# Designing an antibody against ferrous iron transport protein A

The target is ferrous iron transport protein A from Eubacteriales, a small protein associated with bacterial iron uptake. Its binding site spans a charged helix, neighbouring strands and loops bearing hydrophobic and acidic side chains.

Target sequence: MPLIMAETGKCYTVKEIRGGKEAKHRLEKLGFVEGAAIEIISRQGGNTIVKVFECRVAIGAGMATKIIV

The starting antibody Fv: VH: EVQLVESGGGLVKPGGSLKLSCAASGFDFEDHIMSWVRQTPEKRLEWVAMIMPDGSRIYYPDSVKGRFTISRDNAKNTLYLQMSSLRSEDTAMYYCARYISSDKFQYWGQGTLVTVSS VL: DIQMTQSPASQSASLGESVTITCLASQTISDALAWYQQKPGKSPQLLIYAADTLVDGVPSRFSGSGSGTKFSFKISSLQAEDFVSYYCQQMLSTPFTFGGGTKLEIK

Residues are numbered sequentially along each chain, without an antibody numbering scheme. Antibody residues are marked heavy-chain or light-chain, and unmarked residues belong to the target. Every structure, and every verdict on binding, comes from computation rather than experiment. Each mutant is built on and compared with the reference, the best design so far.

## Heavy-chain Tyr99 to Arg

What happens when a CDR-H3 aromatic becomes a long, positive side chain?

Prediction: Binding improves, and this mutant becomes the reference. The tyrosine rests against Val33, whereas the arginine lies against Phe53 and hydrogen-bonds to the Gly35 backbone. Its flexible stem and hydrogen-bond donors plausibly suit a spot where hydrophobic surface borders exposed backbone.

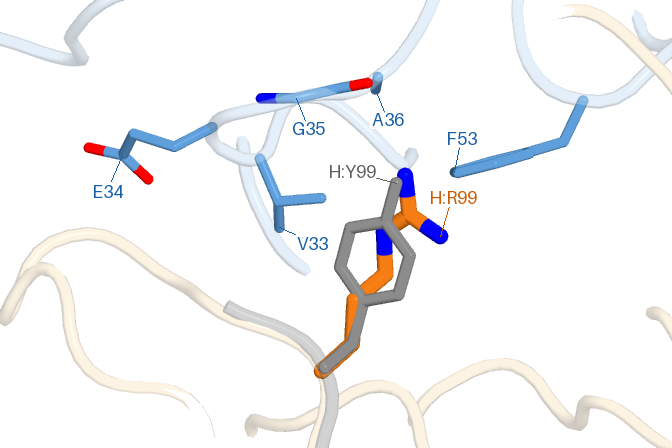
Heavy-chain Tyr99 to Arg near Val33, Gly35 and Phe53, with the old side chain gray, the new one orange and target residues blue. Each close-up shows one of several predicted models, with close polar atoms joined by dashes; only those that persist from model to model count as bonds in the text.

## Heavy-chain Asp28 to Glu and Ser101 to Ile

How does a longer acid in CDR-H1 fare alongside a hydrophobic residue in CDR-H3?

Prediction: The pair is deleterious. Heavy-chain Asp28 forms a salt bridge with Lys21, but glutamate finds no stable partner. The isoleucine leans on Glu28 and Val33, which serine only grazes, while heavy-chain Arg99 loses its bond to Gly35. The added packing apparently fails to repay the lost polar contacts.

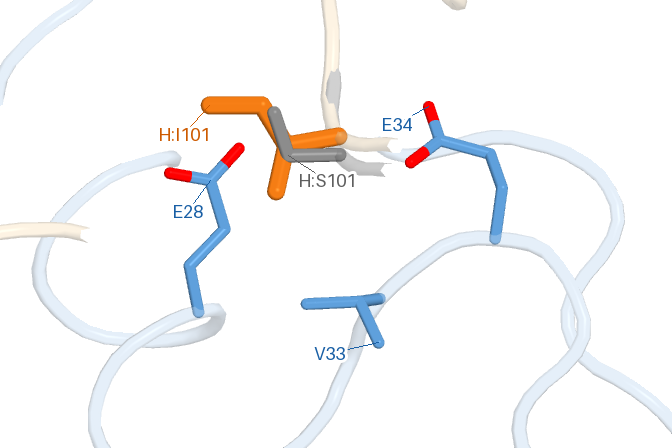
Heavy-chain Ser101 to Ile beside Glu28, Val33 and Glu34.

## Light-chain Tyr49 to Asn and Thr53 to Glu

What follows from shrinking a framework aromatic and adding an acid to CDR-L2?

Prediction: Affinity is lower. Light-chain Tyr49 hydrogen-bonds to the Lys15 backbone and covers Lys15, Glu34 and Gly35; asparagine merely brushes the latter two. The new glutamate and light-chain Asp31 both gain salt bridges to Lys15, yet these seem a poor exchange for the ring.

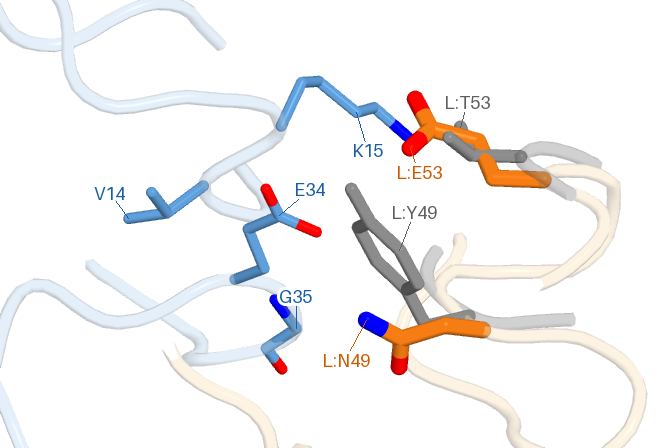
Light-chain Tyr49 to Asn and Thr53 to Glu around Lys15, Glu34 and Gly35.

## Heavy-chain Arg99 to Phe and light-chain Phe96 to Tyr

Does the interface prefer these aromatics in CDR-H3 and CDR-L3?

Prediction: This mutant is a poorer binder. Heavy-chain Phe99 contacts Val33 and Phe53 but cannot donate arginine's hydrogen bond to Gly35. Light-chain residue 96 meets Phe53 with either ring. The missing bond is a likely cause, although the two mutations are not separated.

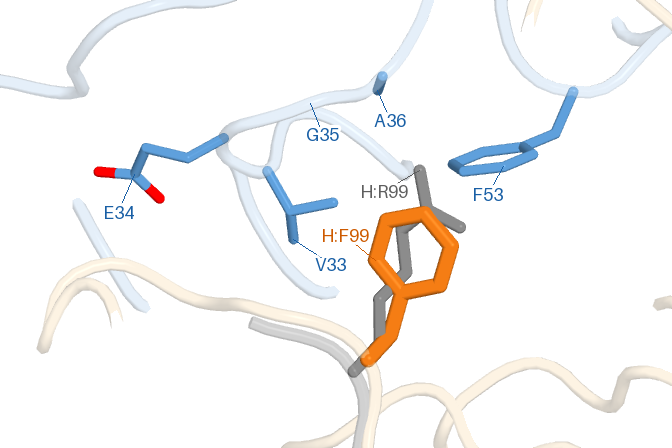
Heavy-chain Arg99 to Phe among Val33, Gly35 and Phe53.

## Heavy-chain Lys104 to Tyr and light-chain Leu92 to Trp

What do large rings do at these CDR-H3 and CDR-L3 positions?

Prediction: A large loss. The original lysine only skims Glu16 and Glu34, and the leucine skims Ala37. The mutant cannot be placed reliably on the target, so contacts offer no explanation. Crowding, or removing a positive charge near acids, is only a guess.

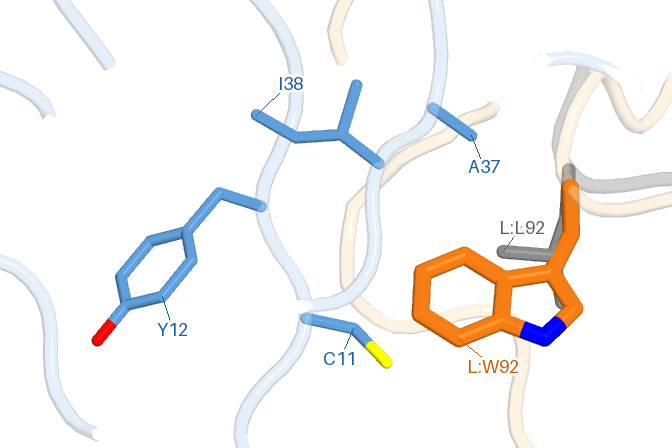
Light-chain Leu92 to Trp near Cys11, Tyr12 and Ala37.

## Light-chain Ser30 to Ala and Tyr49 to His

Can CDR-L1 spare a hydroxyl while the framework takes a smaller ring?

Prediction: Binding is sharply reduced. Light-chain residue 30 hardly reaches Cys11 in either form. Histidine keeps the contacts with Glu34 and Gly35 but gives up tyrosine's hold on Lys15, and heavy-chain Ser102 loses contacts with Lys24 and Glu34. New salt bridges elsewhere do not compensate, suggesting that tyrosine's reach matters.

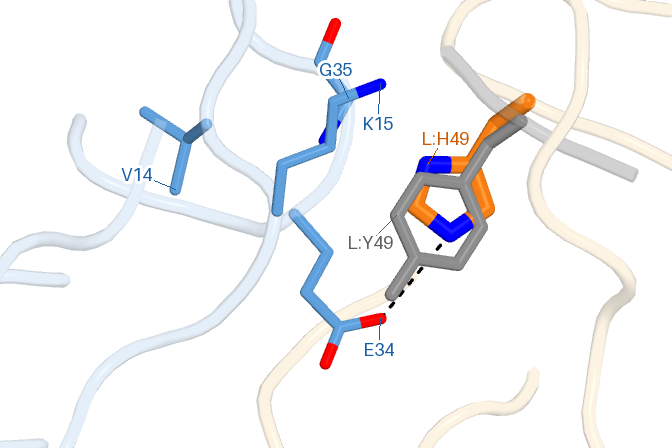
Light-chain Tyr49 to His beside Lys15, Glu34 and Gly35.

## Heavy-chain Tyr59 to Ile and light-chain Ser30 to Asn

How does a branched side chain in CDR-H2 combine with an amide in CDR-L1?

Prediction: Affinity falls. Isoleucine retains tyrosine's packing against Phe53 and Glu54 but not its hydrogen bond to the Phe53 backbone. The asparagine, like serine, stays at the fringe of Cys11. Losing the ring or its hydroxyl could matter, but this mutant cannot say which.

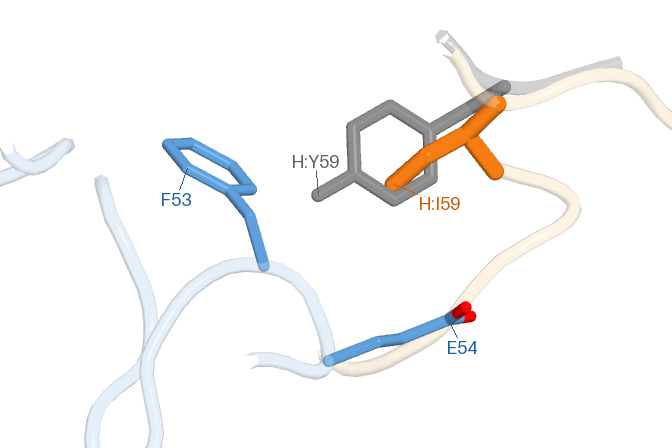
Heavy-chain Tyr59 to Ile next to Phe53 and Glu54.

## Heavy-chain Asp31 to Tyr and Met52 to Phe

What is the effect of adding rings to CDR-H1 and CDR-H2?

Prediction: The pair is beneficial and becomes the reference. Tyrosine gives up aspartate's hydrogen bond to His25 but still rests against it. Phenylalanine keeps methionine's contact with Phe53 and also covers Gly31, whose lack of a side chain leaves room for a flat ring.

Glu28 also changes partners, releasing heavy-chain Ser102 and hydrogen-bonding to heavy-chain His32 and the heavy-chain Ile33 backbone. Either mutation, or this rearrangement, may account for the gain.

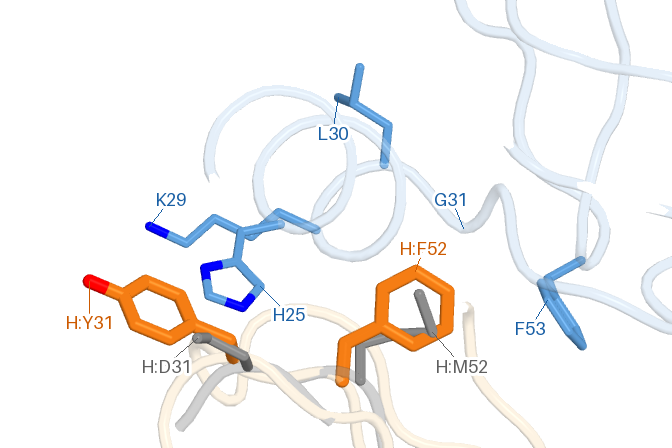
Heavy-chain Asp31 to Tyr and Met52 to Phe with His25, Gly31 and Phe53.

## Heavy-chain Phe52 to Leu and light-chain Asp31 to Asn

What if CDR-H2 loses a ring and CDR-L1 loses a charge?

Prediction: The result is a poorer binder. Leucine leaves Gly31 and only glances off Lys29 and Phe53, while heavy-chain Ile33 lets go of Glu28. The asparagine preserves aspartate's hydrogen bond to Thr13. Suspicion therefore falls on the lost ring, though the charge may contribute.

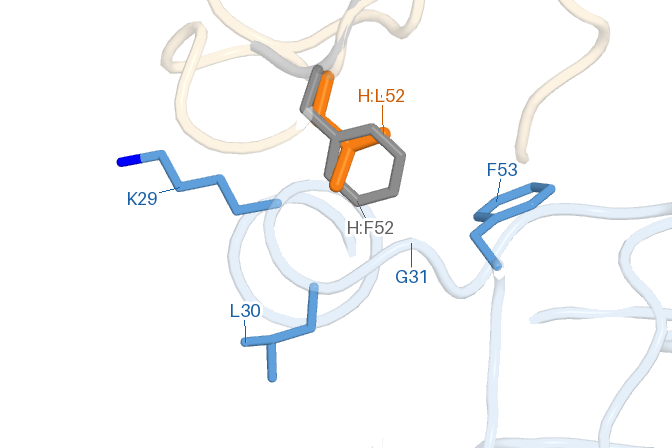
Heavy-chain Phe52 to Leu near Lys29, Gly31 and Phe53.

## Heavy-chain Tyr59 to Phe and light-chain Leu92 to Phe

How does phenylalanine fare in both CDR-H2 and CDR-L3?

Prediction: A gain, making this mutant the reference. Heavy-chain Phe59 forfeits the hydrogen bond to the Phe53 backbone but lies against both Phe53 and Glu54. Light-chain Phe92 settles on Cys11, where leucine only brushed Ala37. Neither mutation can take sole credit, but the hydroxyl appears dispensable, so the earlier isoleucine mutant may have suffered from lacking a ring.

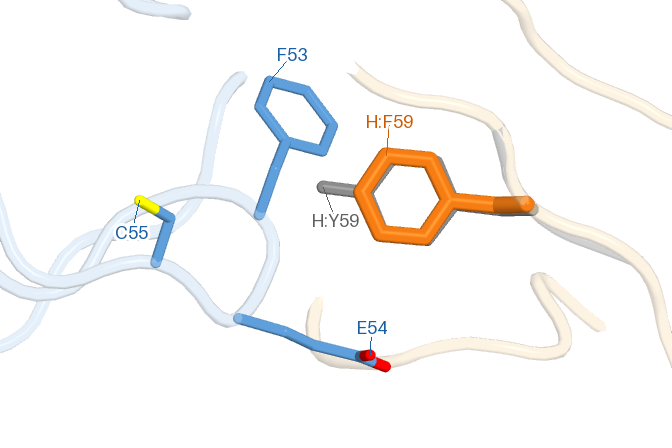
Heavy-chain Tyr59 to Phe beside Phe53, Glu54 and Cys55.

## Heavy-chain Arg57 to Met and Ser102 to Gln

What comes of an uncharged side chain in CDR-H2 and a longer polar one in CDR-H3?

Prediction: Affinity is much lower. Methionine still touches Cys55 but cannot make arginine's hydrogen bond to the Phe53 backbone. Glutamine keeps serine's contacts with Lys24 and the backbone bond to Glu34. Elsewhere, heavy-chain His32 releases Glu28, and heavy-chain Arg99 loses its bond to the Glu34 backbone, its partner in this reference. Removing heavy-chain Arg57 may unsettle the wider interface.

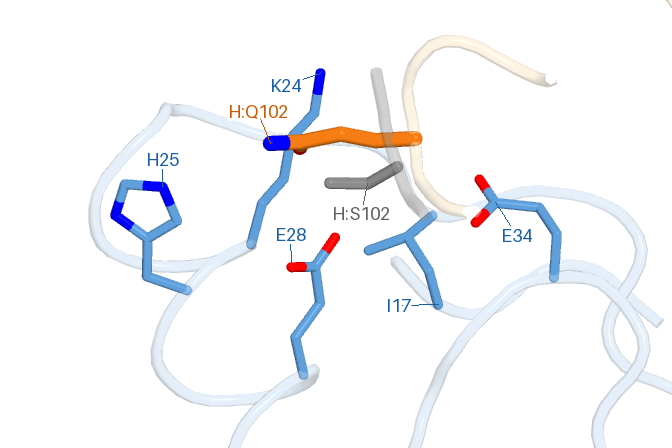
Heavy-chain Ser102 to Gln near Lys24, Glu28 and Glu34.

## Heavy-chain Tyr31 to Phe and light-chain Tyr49 to Glu

What happens when a CDR-H1 tyrosine sheds its hydroxyl and a framework tyrosine becomes an acid?

Prediction: The combination is strongly deleterious. Phenylalanine keeps His25 and adds Lys29, although heavy-chain His32 and Ile33 lose their bonds to Glu28. The glutamate abandons tyrosine's contacts with Lys15 and sits close to Glu34, where like charges probably repel.

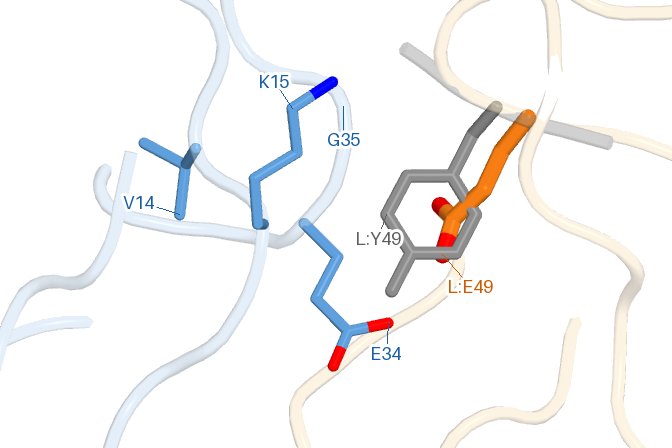
Light-chain Tyr49 to Glu beside Lys15, Glu34 and Gly35.

## Heavy-chain Arg99 to Tyr

With the surroundings changed, how does the original CDR-H3 residue perform?

Prediction: Binding is greatly reduced. Both side chains touch Val33, but only arginine hydrogen-bonds to the Glu34 backbone. This single mutation isolates the position, and both aromatics tried here support the inference that reaching this stretch of backbone matters more than supplying a ring.

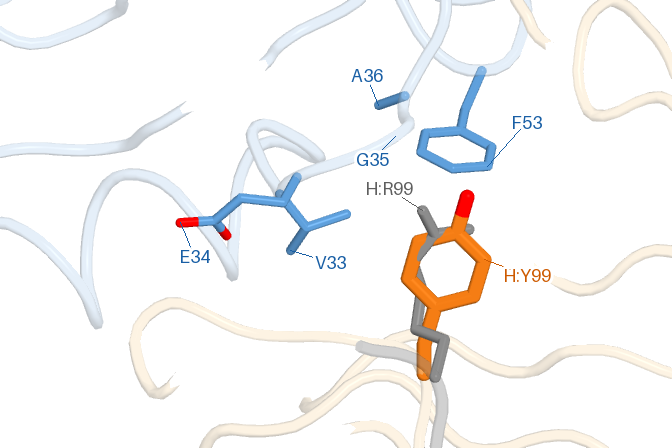
Heavy-chain Arg99 to Tyr near Val33, Glu34 and Phe53.

## Heavy-chain Arg57 to Leu

Can leucine alone stand in for this CDR-H2 arginine?

Prediction: A large loss. Like methionine, leucine keeps Cys55 but drops the hydrogen bond to the Phe53 backbone. Heavy-chain Ile33 shifts from Glu28 to Val33 and Phe53, and heavy-chain Arg99 loses its bond to Glu34. The arginine seems to provide a polar anchor that hydrophobic contact cannot replace.

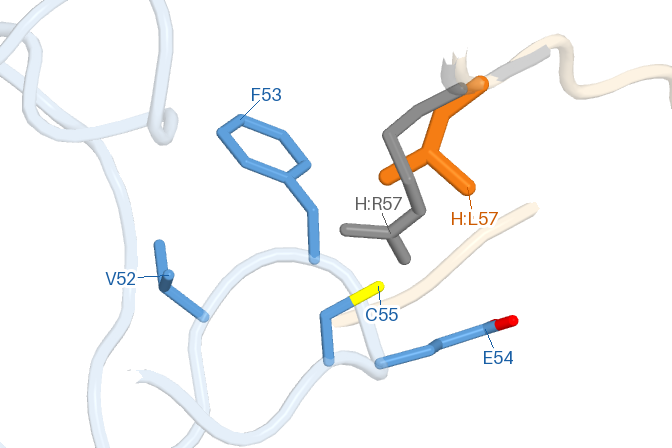
Heavy-chain Arg57 to Leu alongside Phe53, Glu54 and Cys55.

## Heavy-chain Ile33 to Ala

What does trimming this CDR-H1 side chain do?

Prediction: This is a much poorer binder. Isoleucine presses against Glu28 and bonds to it through its own backbone, whereas alanine holds no lasting contact. Heavy-chain His32 also loses Glu28, which returns to heavy-chain Ser102. Since alanine has the same backbone, isoleucine's side chain probably helps position the loop.

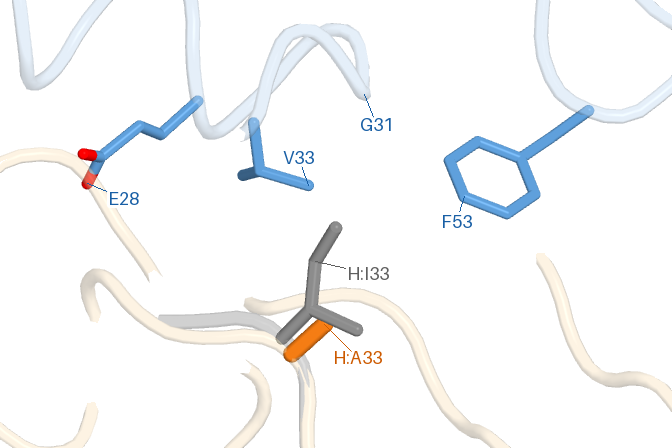
Heavy-chain Ile33 to Ala near Glu28, Val33 and Phe53.

## Heavy-chain Ile33 to Leu and light-chain Tyr49 to Thr

How do an isomer in CDR-H1 and a small polar framework residue fare together?

Prediction: Affinity drops steeply. Leucine contacts Phe53 instead of Glu28, losing isoleucine's backbone bond, so shape may matter as well as size. Threonine keeps Glu34 but loses tyrosine's contacts with Lys15. Both changes are plausible causes.

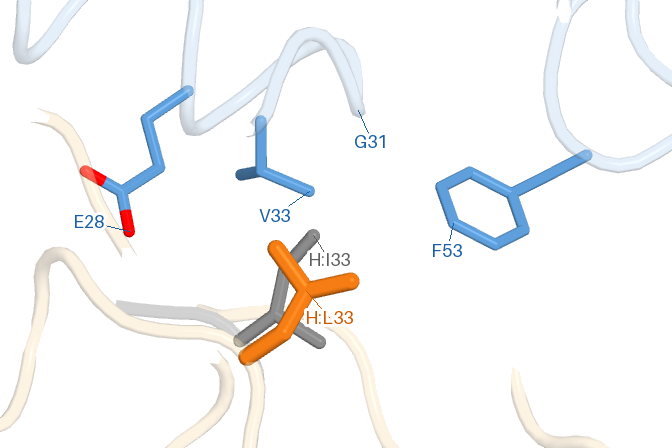
Heavy-chain Ile33 to Leu among Glu28, Gly31 and Phe53.

## What this target wants from a binder

The best design carries heavy-chain Asp31 to Tyr, Met52 to Phe, Tyr59 to Phe and Tyr99 to Arg, plus light-chain Leu92 to Phe. It is a far better predicted binder than the start, with a confidently modelled interface.

Its sequence: VH: EVQLVESGGGLVKPGGSLKLSCAASGFDFEYHIMSWVRQTPEKRLEWVAMIFPDGSRIFYPDSVKGRFTISRDNAKNTLYLQMSSLRSEDTAMYYCARRISSDKFQYWGQGTLVTVSS VL: DIQMTQSPASQSASLGESVTITCLASQTISDALAWYQQKPGKSPQLLIYAADTLVDGVPSRFSGSGSGTKFSFKISSLQAEDFVSYYCQQMFSTPFTFGGGTKLEIK

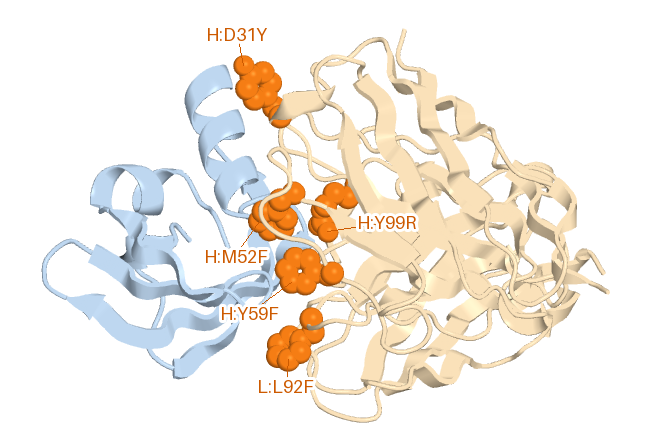
The final complex, with the target pale blue, the antibody pale orange and side chains that differ from the start as orange spheres.

The predictions favor arginine at heavy-chain 57 and 99, bonding to the backbone at Phe53 and Glu34, and isoleucine at heavy-chain 33, holding Glu28 alongside heavy-chain His32. Single mutations support these three positions most directly.

They also favor rings: heavy-chain Phe52 and Phe59 and light-chain Phe96 around Phe53, heavy-chain Tyr31 on His25, and light-chain Phe92 on Cys11. Light-chain Tyr49 appears to supply both packing and a backbone hydrogen bond at Lys15, and every mutant replacing it fares worse. Heavy-chain Asp28 is well placed to pair with Lys21. These preferences rest on paired mutations and are less certain.

The predictions argue against hydrophobic substitutes for either arginine, shrinking heavy-chain Ile33, placing an acid at light-chain 49 beside Glu34, and trading a well-seated ring for extra salt bridges to Lys15.